# Redesigning a nanobody against ribosomal protein uL23

The target was large ribosomal subunit protein uL23.

Target sequence: MKDPRDIVIRPILTEKTLNLKNTANQYVFEVARDANKIEVKHAVEQLFKVRVEKVQIINVKGKIRRVRRAPGRTRSWKKAIVKLKSGDSIPIFEGA

Starting nanobody, numbered sequentially along the chain: EVQLVESGGGLVQAGGSLRLSCVASGIIDDLGLMAWYRQPPGNERDWVATIWRDLTYYADSVKGRFTVSRDNAKNTLYLQMNSLEPEDTATYYCWDQTHKIWGQGTLVTVSS

Here is the predicted structure of the unmutated complex.
């Protein structure tokens, strides 16, 4: 059984993700590359003691870019968009 | 059961520094989410800072002046407050997300 602390890596905090939290009670995390929806739901519920309504998984492919005038690829990673049940929140994403 | 006790508040001149402590009694999640809030006189409780594992987050009004940290061996959450301003005057509260509990608060007064 995977440790929930190994599944949820970090919150993704941008203007867009803060707006998503404020308007839709959805929280965006980087998650382990091998995590599925069920594992992410369970991990978020255990780590933050909240109730998760749904999870969306997005695989973010690294982009080709120059690194010091040489071609390179930014790392690929997995994003999860987690909707909490009404009344639950996580104070990492406190914008107001 | 877990209880949180804040300390370190007091009267300080503007420009000064204070370090607040929040000591947890009982079983605590060493990597769990904890936060500092503050309630200015006559106002609502406002978020100040959050720590989760080794990640820290700050309200814009305190960024660069305040630092949240913790010492898991002592079950203690810290808030280092530098360059204090009169607007930082508030009762400061510690929050533990894992157990959904608040501390009792510690008063910070910043005189001009």
């Amino acid at each position: 059984m995977k440790d929930p602390r190994d599944i949820v890596i970090r919150p993704i905090l941008t203007e867009k993700t803060l707006n998503l939290k404020n308007t839709a009670n959805q929280y965006v995390f980087e998650v382990a590359r091998d995590a599925n929806k069920i594992e992410v739901k369970h991990a978020v519920e255990q780590l933050f003691k909240v109730r998760v309504e749904k999870v969306q998984i997005i695989n973010v492919k690294g982009k080709i870019r120059r690194v010091r005038r040489a071609p390179g690829r930014t790392r690929s990673w997995k994003k999860a968009i987690v909707k909490l049940k009404s009344g639950d929140s996580i104070p990492i994403f406190e914008g107001a | 059961e877990v209880q949180l006790v804040e300390s370190g508040g007091g009267l300080v001149q503007a420009g000064g520094s204070l370090r607040l402590s929040c000591v947890a009694s009982g079983i605590i999640d060493d990597l769990g989410l904890m936060a500092w809030y503050r309630q200015p006189p006559g106002n609502e409780r406002d978020w100040v800072a959050t720590i989760w594992r080794d990640l820290t987050y700050y309200a814009d009004s305190v960024k660069g002046r305040f630092t949240v940290s913790r010492d898991n061996a002592k079950n203690t959450l810290y808030l280092q407050m530098n360059s204090l301003e009169p607007e930082d005057t508030a009762t400061y509260y510690c929050w533990d997300q894992t157990h959904k509990i608040w501390g009792q608060g510690t008063l910070v007064t910043v005189s001009s």

All structures and binding effects described here came from computation rather than measurement.

## Round 1: T50L, L55Y, K100R

Three nanobody residues changed together. In CDR2, Thr50 had hydrogen-bonded to the target's Pro91 backbone and rested against Ile92, while Leu55 grazed Arg10 and Pro11. In CDR3, Lys100 had lain against target Lys49 and bonded to its backbone. The variant underperformed the starting design by a wide margin in silico, with no reliable binding pose. Leucine could not supply threonine's hydroxyl, one possible cause among several.

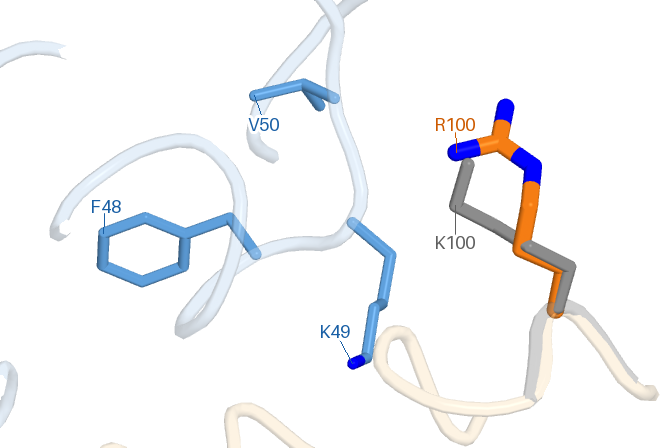
K100R laid onto the earlier pose, with the old side chain gray, the new one orange, and target Phe48, Lys49 and Val50 blue. In every panel, a dashed line is a polar contact in that particular model; the discussion ignores those that don't recur across predictions.

## Round 2: R53I

Arg53 of CDR2 had hydrogen-bonded to the target backbone at Arg5, Val8 and Ile9. With isoleucine there, the design underperformed in silico. Ile53 made no lasting contact, presumably because it lacked both the reach and the hydrogen-bond donors.

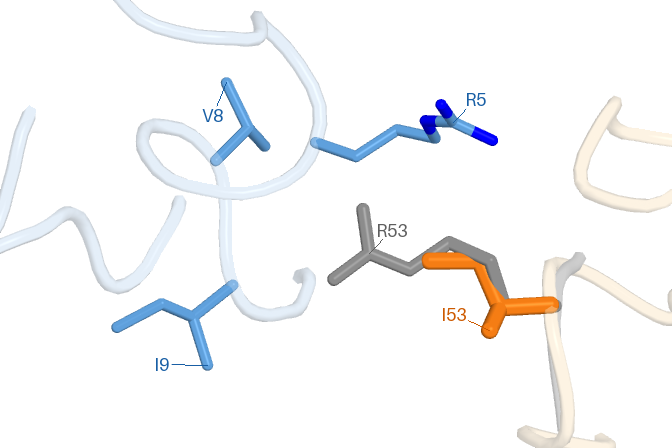
R53I beside target Arg5, Val8 and Ile9.

## Round 3: R53I, L55I, T98N

R53I returned alongside substitutions at Leu55, which skimmed target Arg10 and Pro11, and CDR3's Thr98, which leaned on target Lys49. This combination underperformed the starting design in silico. Ile53 again found no partner, Ile55 only brushed target Ile9 and Arg10, and Asn98 brushed Leu47 and Lys49. The nanobody's Lys100 also lost its packing against Lys49, though losing Arg53 might have been explanation enough.

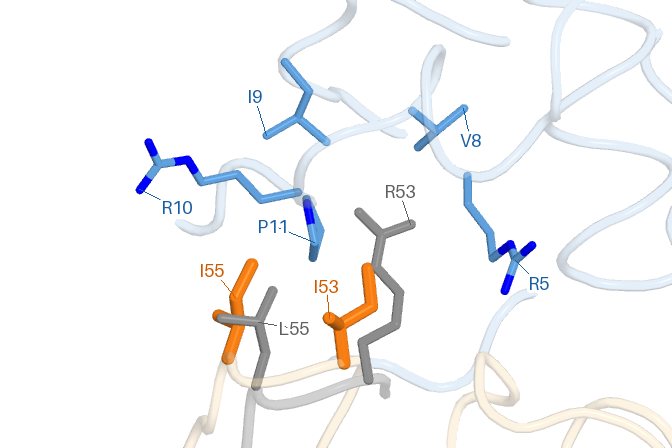
R53I and L55I with target Arg5 and Val8 through Pro11.

## Round 4: L33A

Leu33 of CDR1 had nestled among target Phe48, Pro91 and Ile92. Trimmed to alanine, it gave a design that severely underperformed in silico and could not be placed reliably. A methyl group was probably too small to cover this hydrophobic patch.

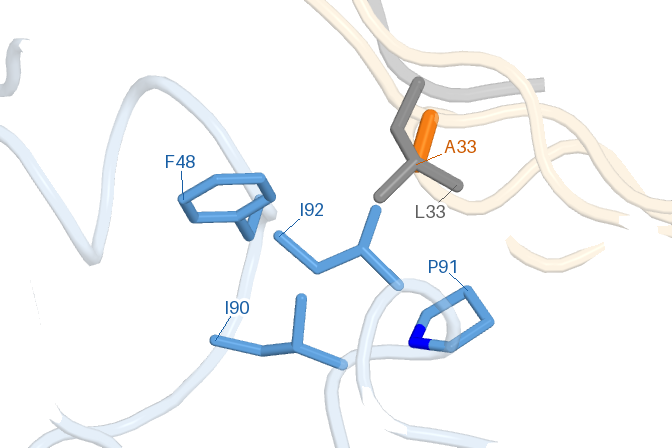
L33A among target Phe48, Ile90, Pro91 and Ile92.

## Round 5: L31D, Y57F, T98D

Leu31 of CDR1 had rested on target Arg5, Tyr57 of CDR2 on Pro11, Leu13 and Ile92, and Thr98 on Lys49. In silico, the variant outperformed the starting design and became the current lead, carrying all three substitutions forward. Asp98 formed a salt bridge with Lys49, Asp31 just grazed Arg5, and Phe57 kept tyrosine's partners. Charge pairing or a less polar ring could have helped, but this round did not separate them.

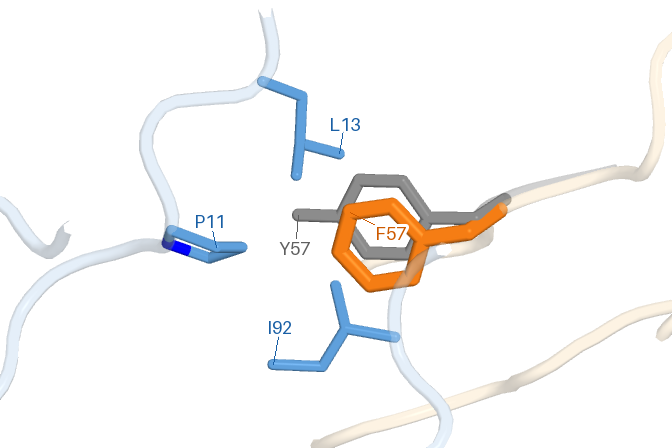
Y57F against target Pro11, Leu13 and Ile92.

## Round 6: W52F

In the current lead, Trp52 of CDR2 spanned target Pro11 and Phe48. The phenylalanine version underperformed heavily in silico. It retained only Phe48, suggesting that the larger indole was needed to reach both.

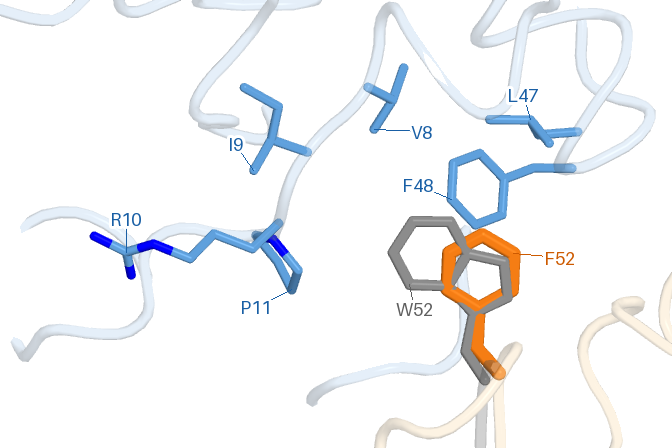
W52F with target Val8 through Pro11, Leu47 and Phe48.

## Round 7: L33F, F57R, Y58L

Leu33 had contacted target Phe48, Pro91 and Ile92, and Phe57 had covered Pro11, Leu13 and Ile92. Tyr58 of CDR2 had no regular partner. The result greatly underperformed the current lead in silico, and no dependable pose emerged. Crowding at position 33 and a charge on hydrophobic surface at 57 were both plausible causes.

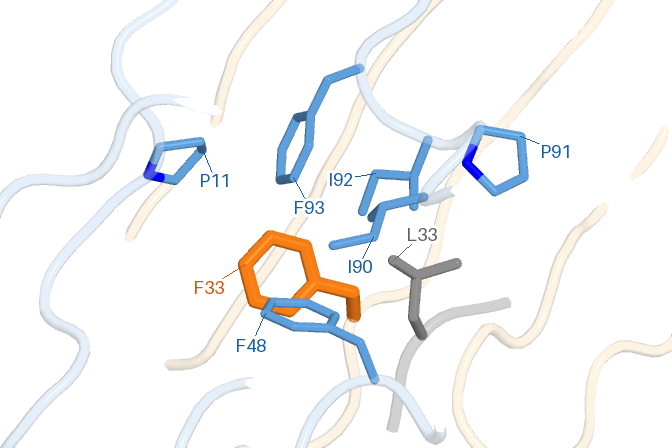
L33F near target Pro11, Phe48 and Ile90 through Phe93.

## Round 8: Q97S

Gln97 of CDR3 had lain against target Phe48 and hydrogen-bonded to the backbones of Phe48 and Ser89. Serine underperformed it by a large margin in silico, leaving the binding mode uncertain. Although polar, serine was probably too short to bridge those two stretches of backbone.

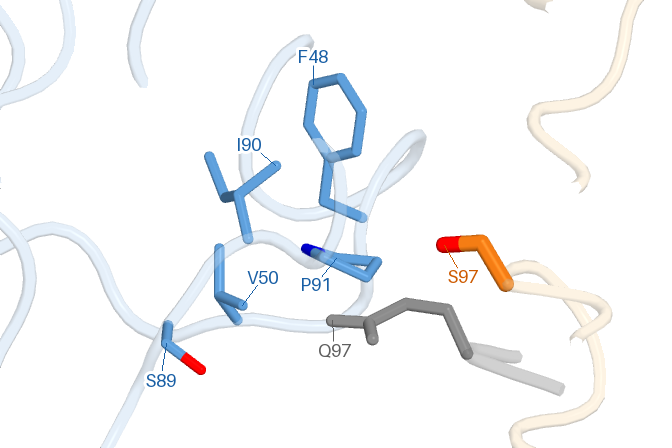
Q97S near target Phe48, Ser89 and Pro91.

## Round 9: L33A, T56I, F57Y

These substitutions shortened Leu33, which touched target Phe48, Pro91 and Ile92, and restored the hydroxyl on the ring facing Pro11, Leu13 and Ile92. They also replaced CDR2's Thr56, which had no persistent contact. In silico the variant sharply underperformed, without a convincing pose. L33A alone had done the same to the starting design, so it may have sufficed here.

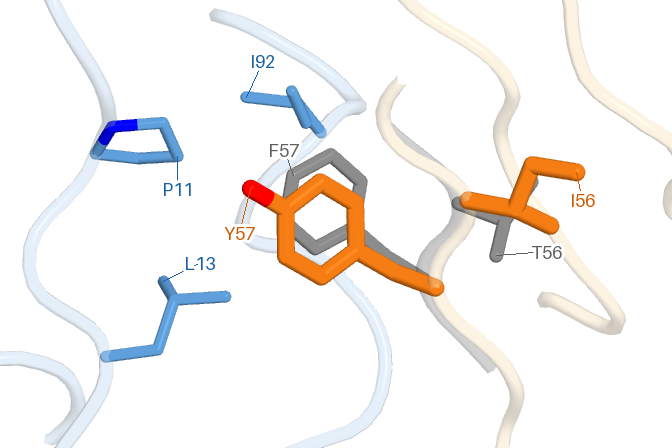
F57Y and T56I beside target Pro11, Leu13 and Ile92.

## Round 10: T50M, F57W, Q97F

Larger side chains replaced Thr50, bonded to target Pro91; Phe57, seated on Pro11, Leu13 and Ile92; and Gln97, bonded to Phe48 and Ser89. The current lead far outperformed this variant in silico. No trustworthy complex was predicted, perhaps because bulk was added just as two hydrogen-bonding side chains were removed.

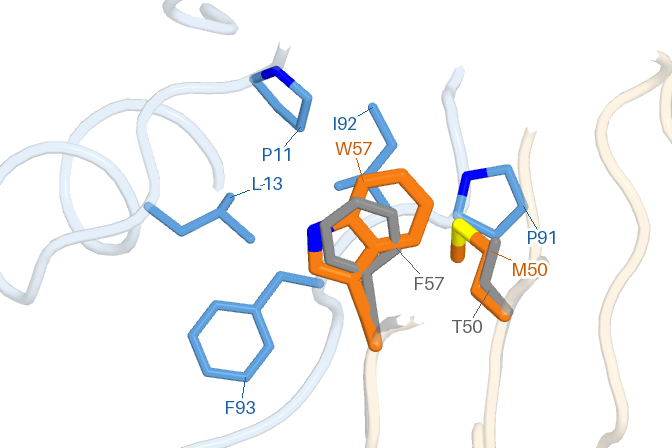
F57W and T50M laid onto the earlier pose, near target Pro11, Leu13, Pro91 and Ile92.

## Round 11: T50P

Thr50, which both touched target Pro91 and bonded to its backbone, was now changed alone. Proline underperformed drastically in silico, and the nanobody's placement became uncertain. Proline offered no hydrogen-bond donor and may also have distorted the nanobody's strand.

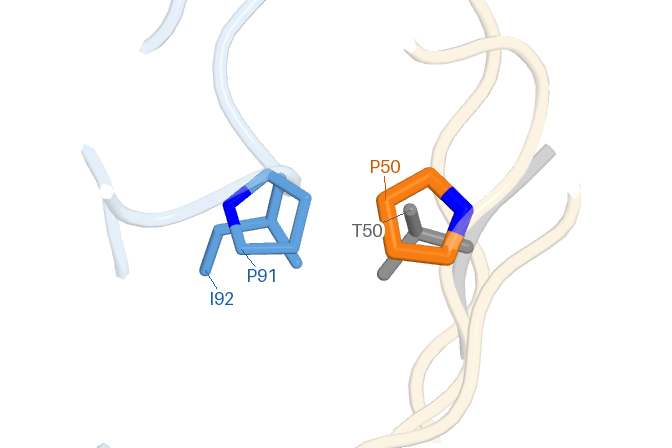
T50P next to target Pro91 and Ile92.

## Round 12: F57Y, Q97E, H99N

Phe57 had covered target Pro11, Leu13 and Ile92, Gln97 had bonded to Phe48 and Ser89, and CDR3's His99 had no stable contact. Together the substitutions badly underperformed in silico, yielding no reliable pose. Glutamate matched glutamine's size but lacked its amide donor, a possible cause that could not be separated from the other changes.

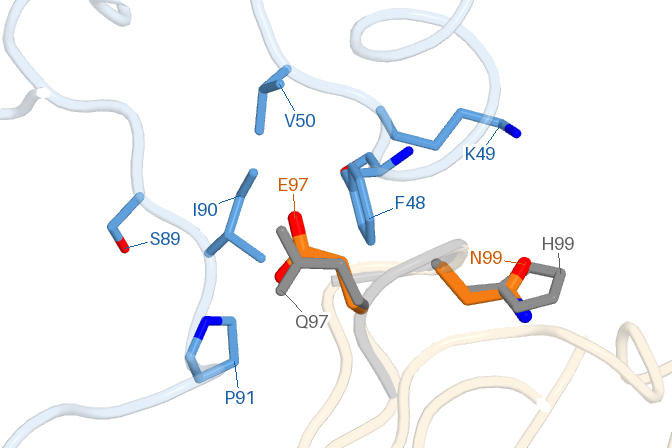
Q97E and H99N laid onto the earlier pose, near target Phe48, Lys49 and Ser89.

## Round 13: R53M, W95M, D98W

Arg53 had gripped the target backbone at Arg5, Val8 and Ile9, CDR3's Trp95 had brushed Pro91, and Asp98 had paired with Lys49. In silico, this design underperformed by a long way. Its pose was unresolved, plausibly because two polar contact points became hydrophobic at once.

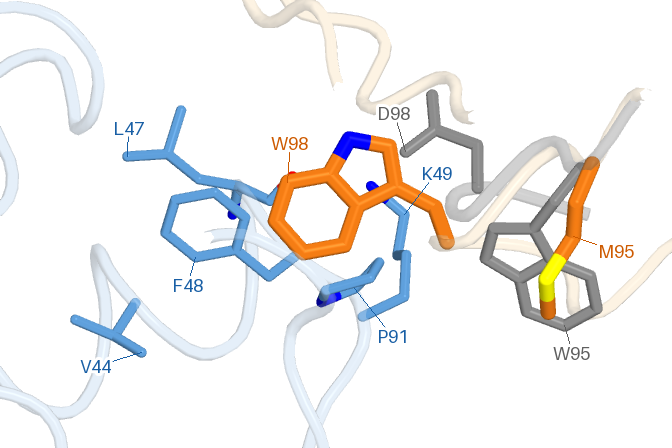
D98W and W95M laid onto the earlier pose, near target Phe48, Lys49 and Pro91.

## Round 14: L55M

Leu55 rested against target Arg10 in the current lead. Methionine outperformed it in silico and was carried forward. Met55 lay against both Arg10 and Pro11, so its longer, flexible chain likely fitted this surface better.

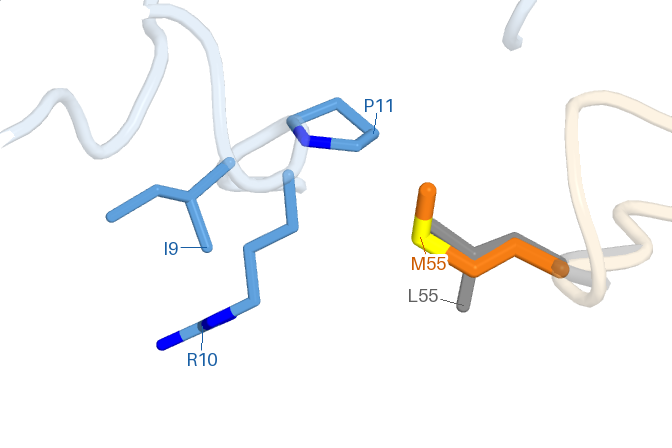
L55M alongside target Ile9, Arg10 and Pro11.

## Round 15: D31N

By now the nanobody's Asp31 formed a salt bridge with target Arg5. Its neutral counterpart, asparagine, outperformed it in silico and joined the current lead. Asn31 had no consistent target contact, so the contacts did not explain the gain.

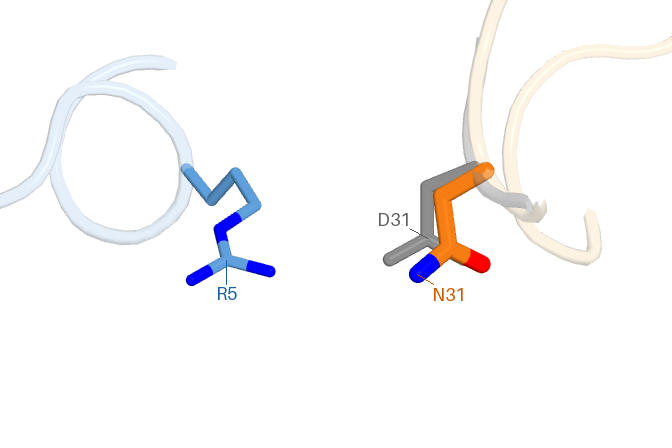
D31N with target Arg5.

## Round 16: F57Y

This substitution added only a hydroxyl to the ring lying on target Pro11, Leu13 and Ile92. The variant strongly underperformed the current lead in silico. Tyr57 kept all three partners, while packing against target Pro91 shifted from the nanobody's framework Trp47 to its Thr50. The hydroxyl may have been costly in these nonpolar surroundings, though the contacts hardly explained so large a loss.

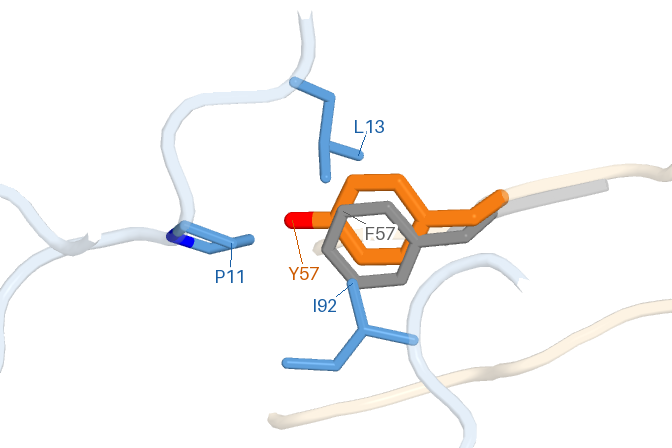
F57Y facing target Pro11, Leu13 and Ile92.

## Round 17: F57E

The same ring, with the same three partners, next gave way to glutamate. In silico the design severely underperformed. Glu57 held only target Leu13. The nanobody's Trp47 lost its hydrogen bond to Pro91 and its packing against Pro91 and Ile92. New contacts from Asn31, Trp47 and Thr50 to target Arg5, Gly95 and Ile92, respectively, did not compensate. A carboxylate probably suited this hydrophobic patch poorly.

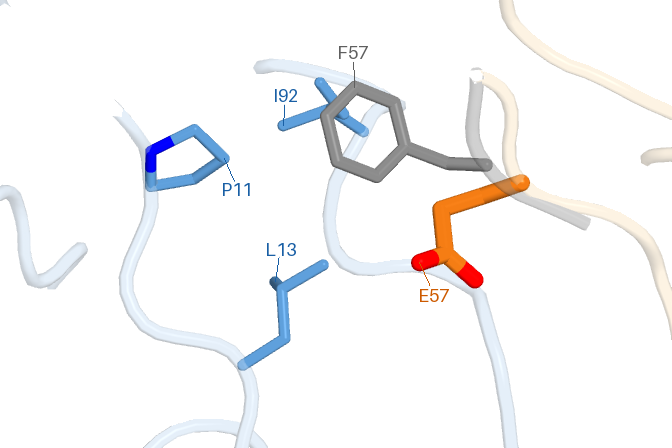
F57E facing target Pro11, Leu13 and Ile92.

## Round 18: R53K

Arg53 had lain along target Arg5 and bonded to the backbones of Arg5, Val8 and Ile9. Lysine roughly matched it in silico, and the current lead kept arginine. Lys53 preserved all those contacts, while nanobody Asn31 and Trp52 gained packing against target Arg5 and Val8, respectively. A long, positively charged donor seemed to be what mattered.

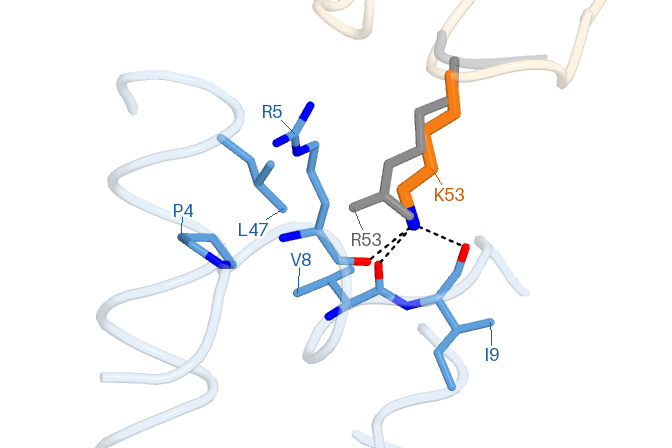
R53K with target Pro4, Arg5, Val8, Ile9 and Leu47.

## The final design and what the target favored

The best design came from round 15 and carried L31N, L55M, Y57F and T98D. It far outperformed the starting nanobody in silico, with a confidently predicted interface.

Final sequence: EVQLVESGGGLVQAGGSLRLSCVASGIIDDNGLMAWYRQPPGNERDWVATIWRDMTFYADSVKGRFTVSRDNAKNTLYLQMNSLEPEDTATYYCWDQDHKIWGQGTLVTVSS

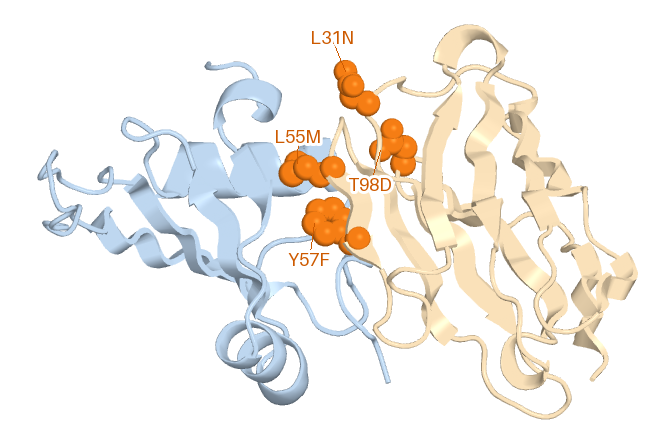
The final complex, with the target pale blue, the nanobody pale orange, and side chains that differ from the start as orange spheres.

The predictions favored closely fitted hydrophobic side chains: Leu33 against target Phe48 and Pro91, the large Trp52 across Pro11 and Phe48, flexible Met55 along Arg10 and Pro11, and Phe57 over Pro11, Leu13 and Ile92. Framework Tyr37 and Trp47, never varied, also met target Pro91, with Trp47 extending to Glu94.

They also favored hydrogen bonds to the target's backbone: from Thr50 to Pro91, from arginine or lysine at 53 to Arg5, Val8 and Ile9, and from Gln97 to Phe48 and Ser89. The nanobody's Lys100 bonded similarly to Lys49 but was never changed alone. Salt bridges had less support, since removing the one at position 31 helped and Asp98's was not among the final contacts.

The predictions argued against shrinking nanobody residues 33, 52 or 97, removing the donors at 50 or 53, and placing a hydroxyl or a negative charge at 57.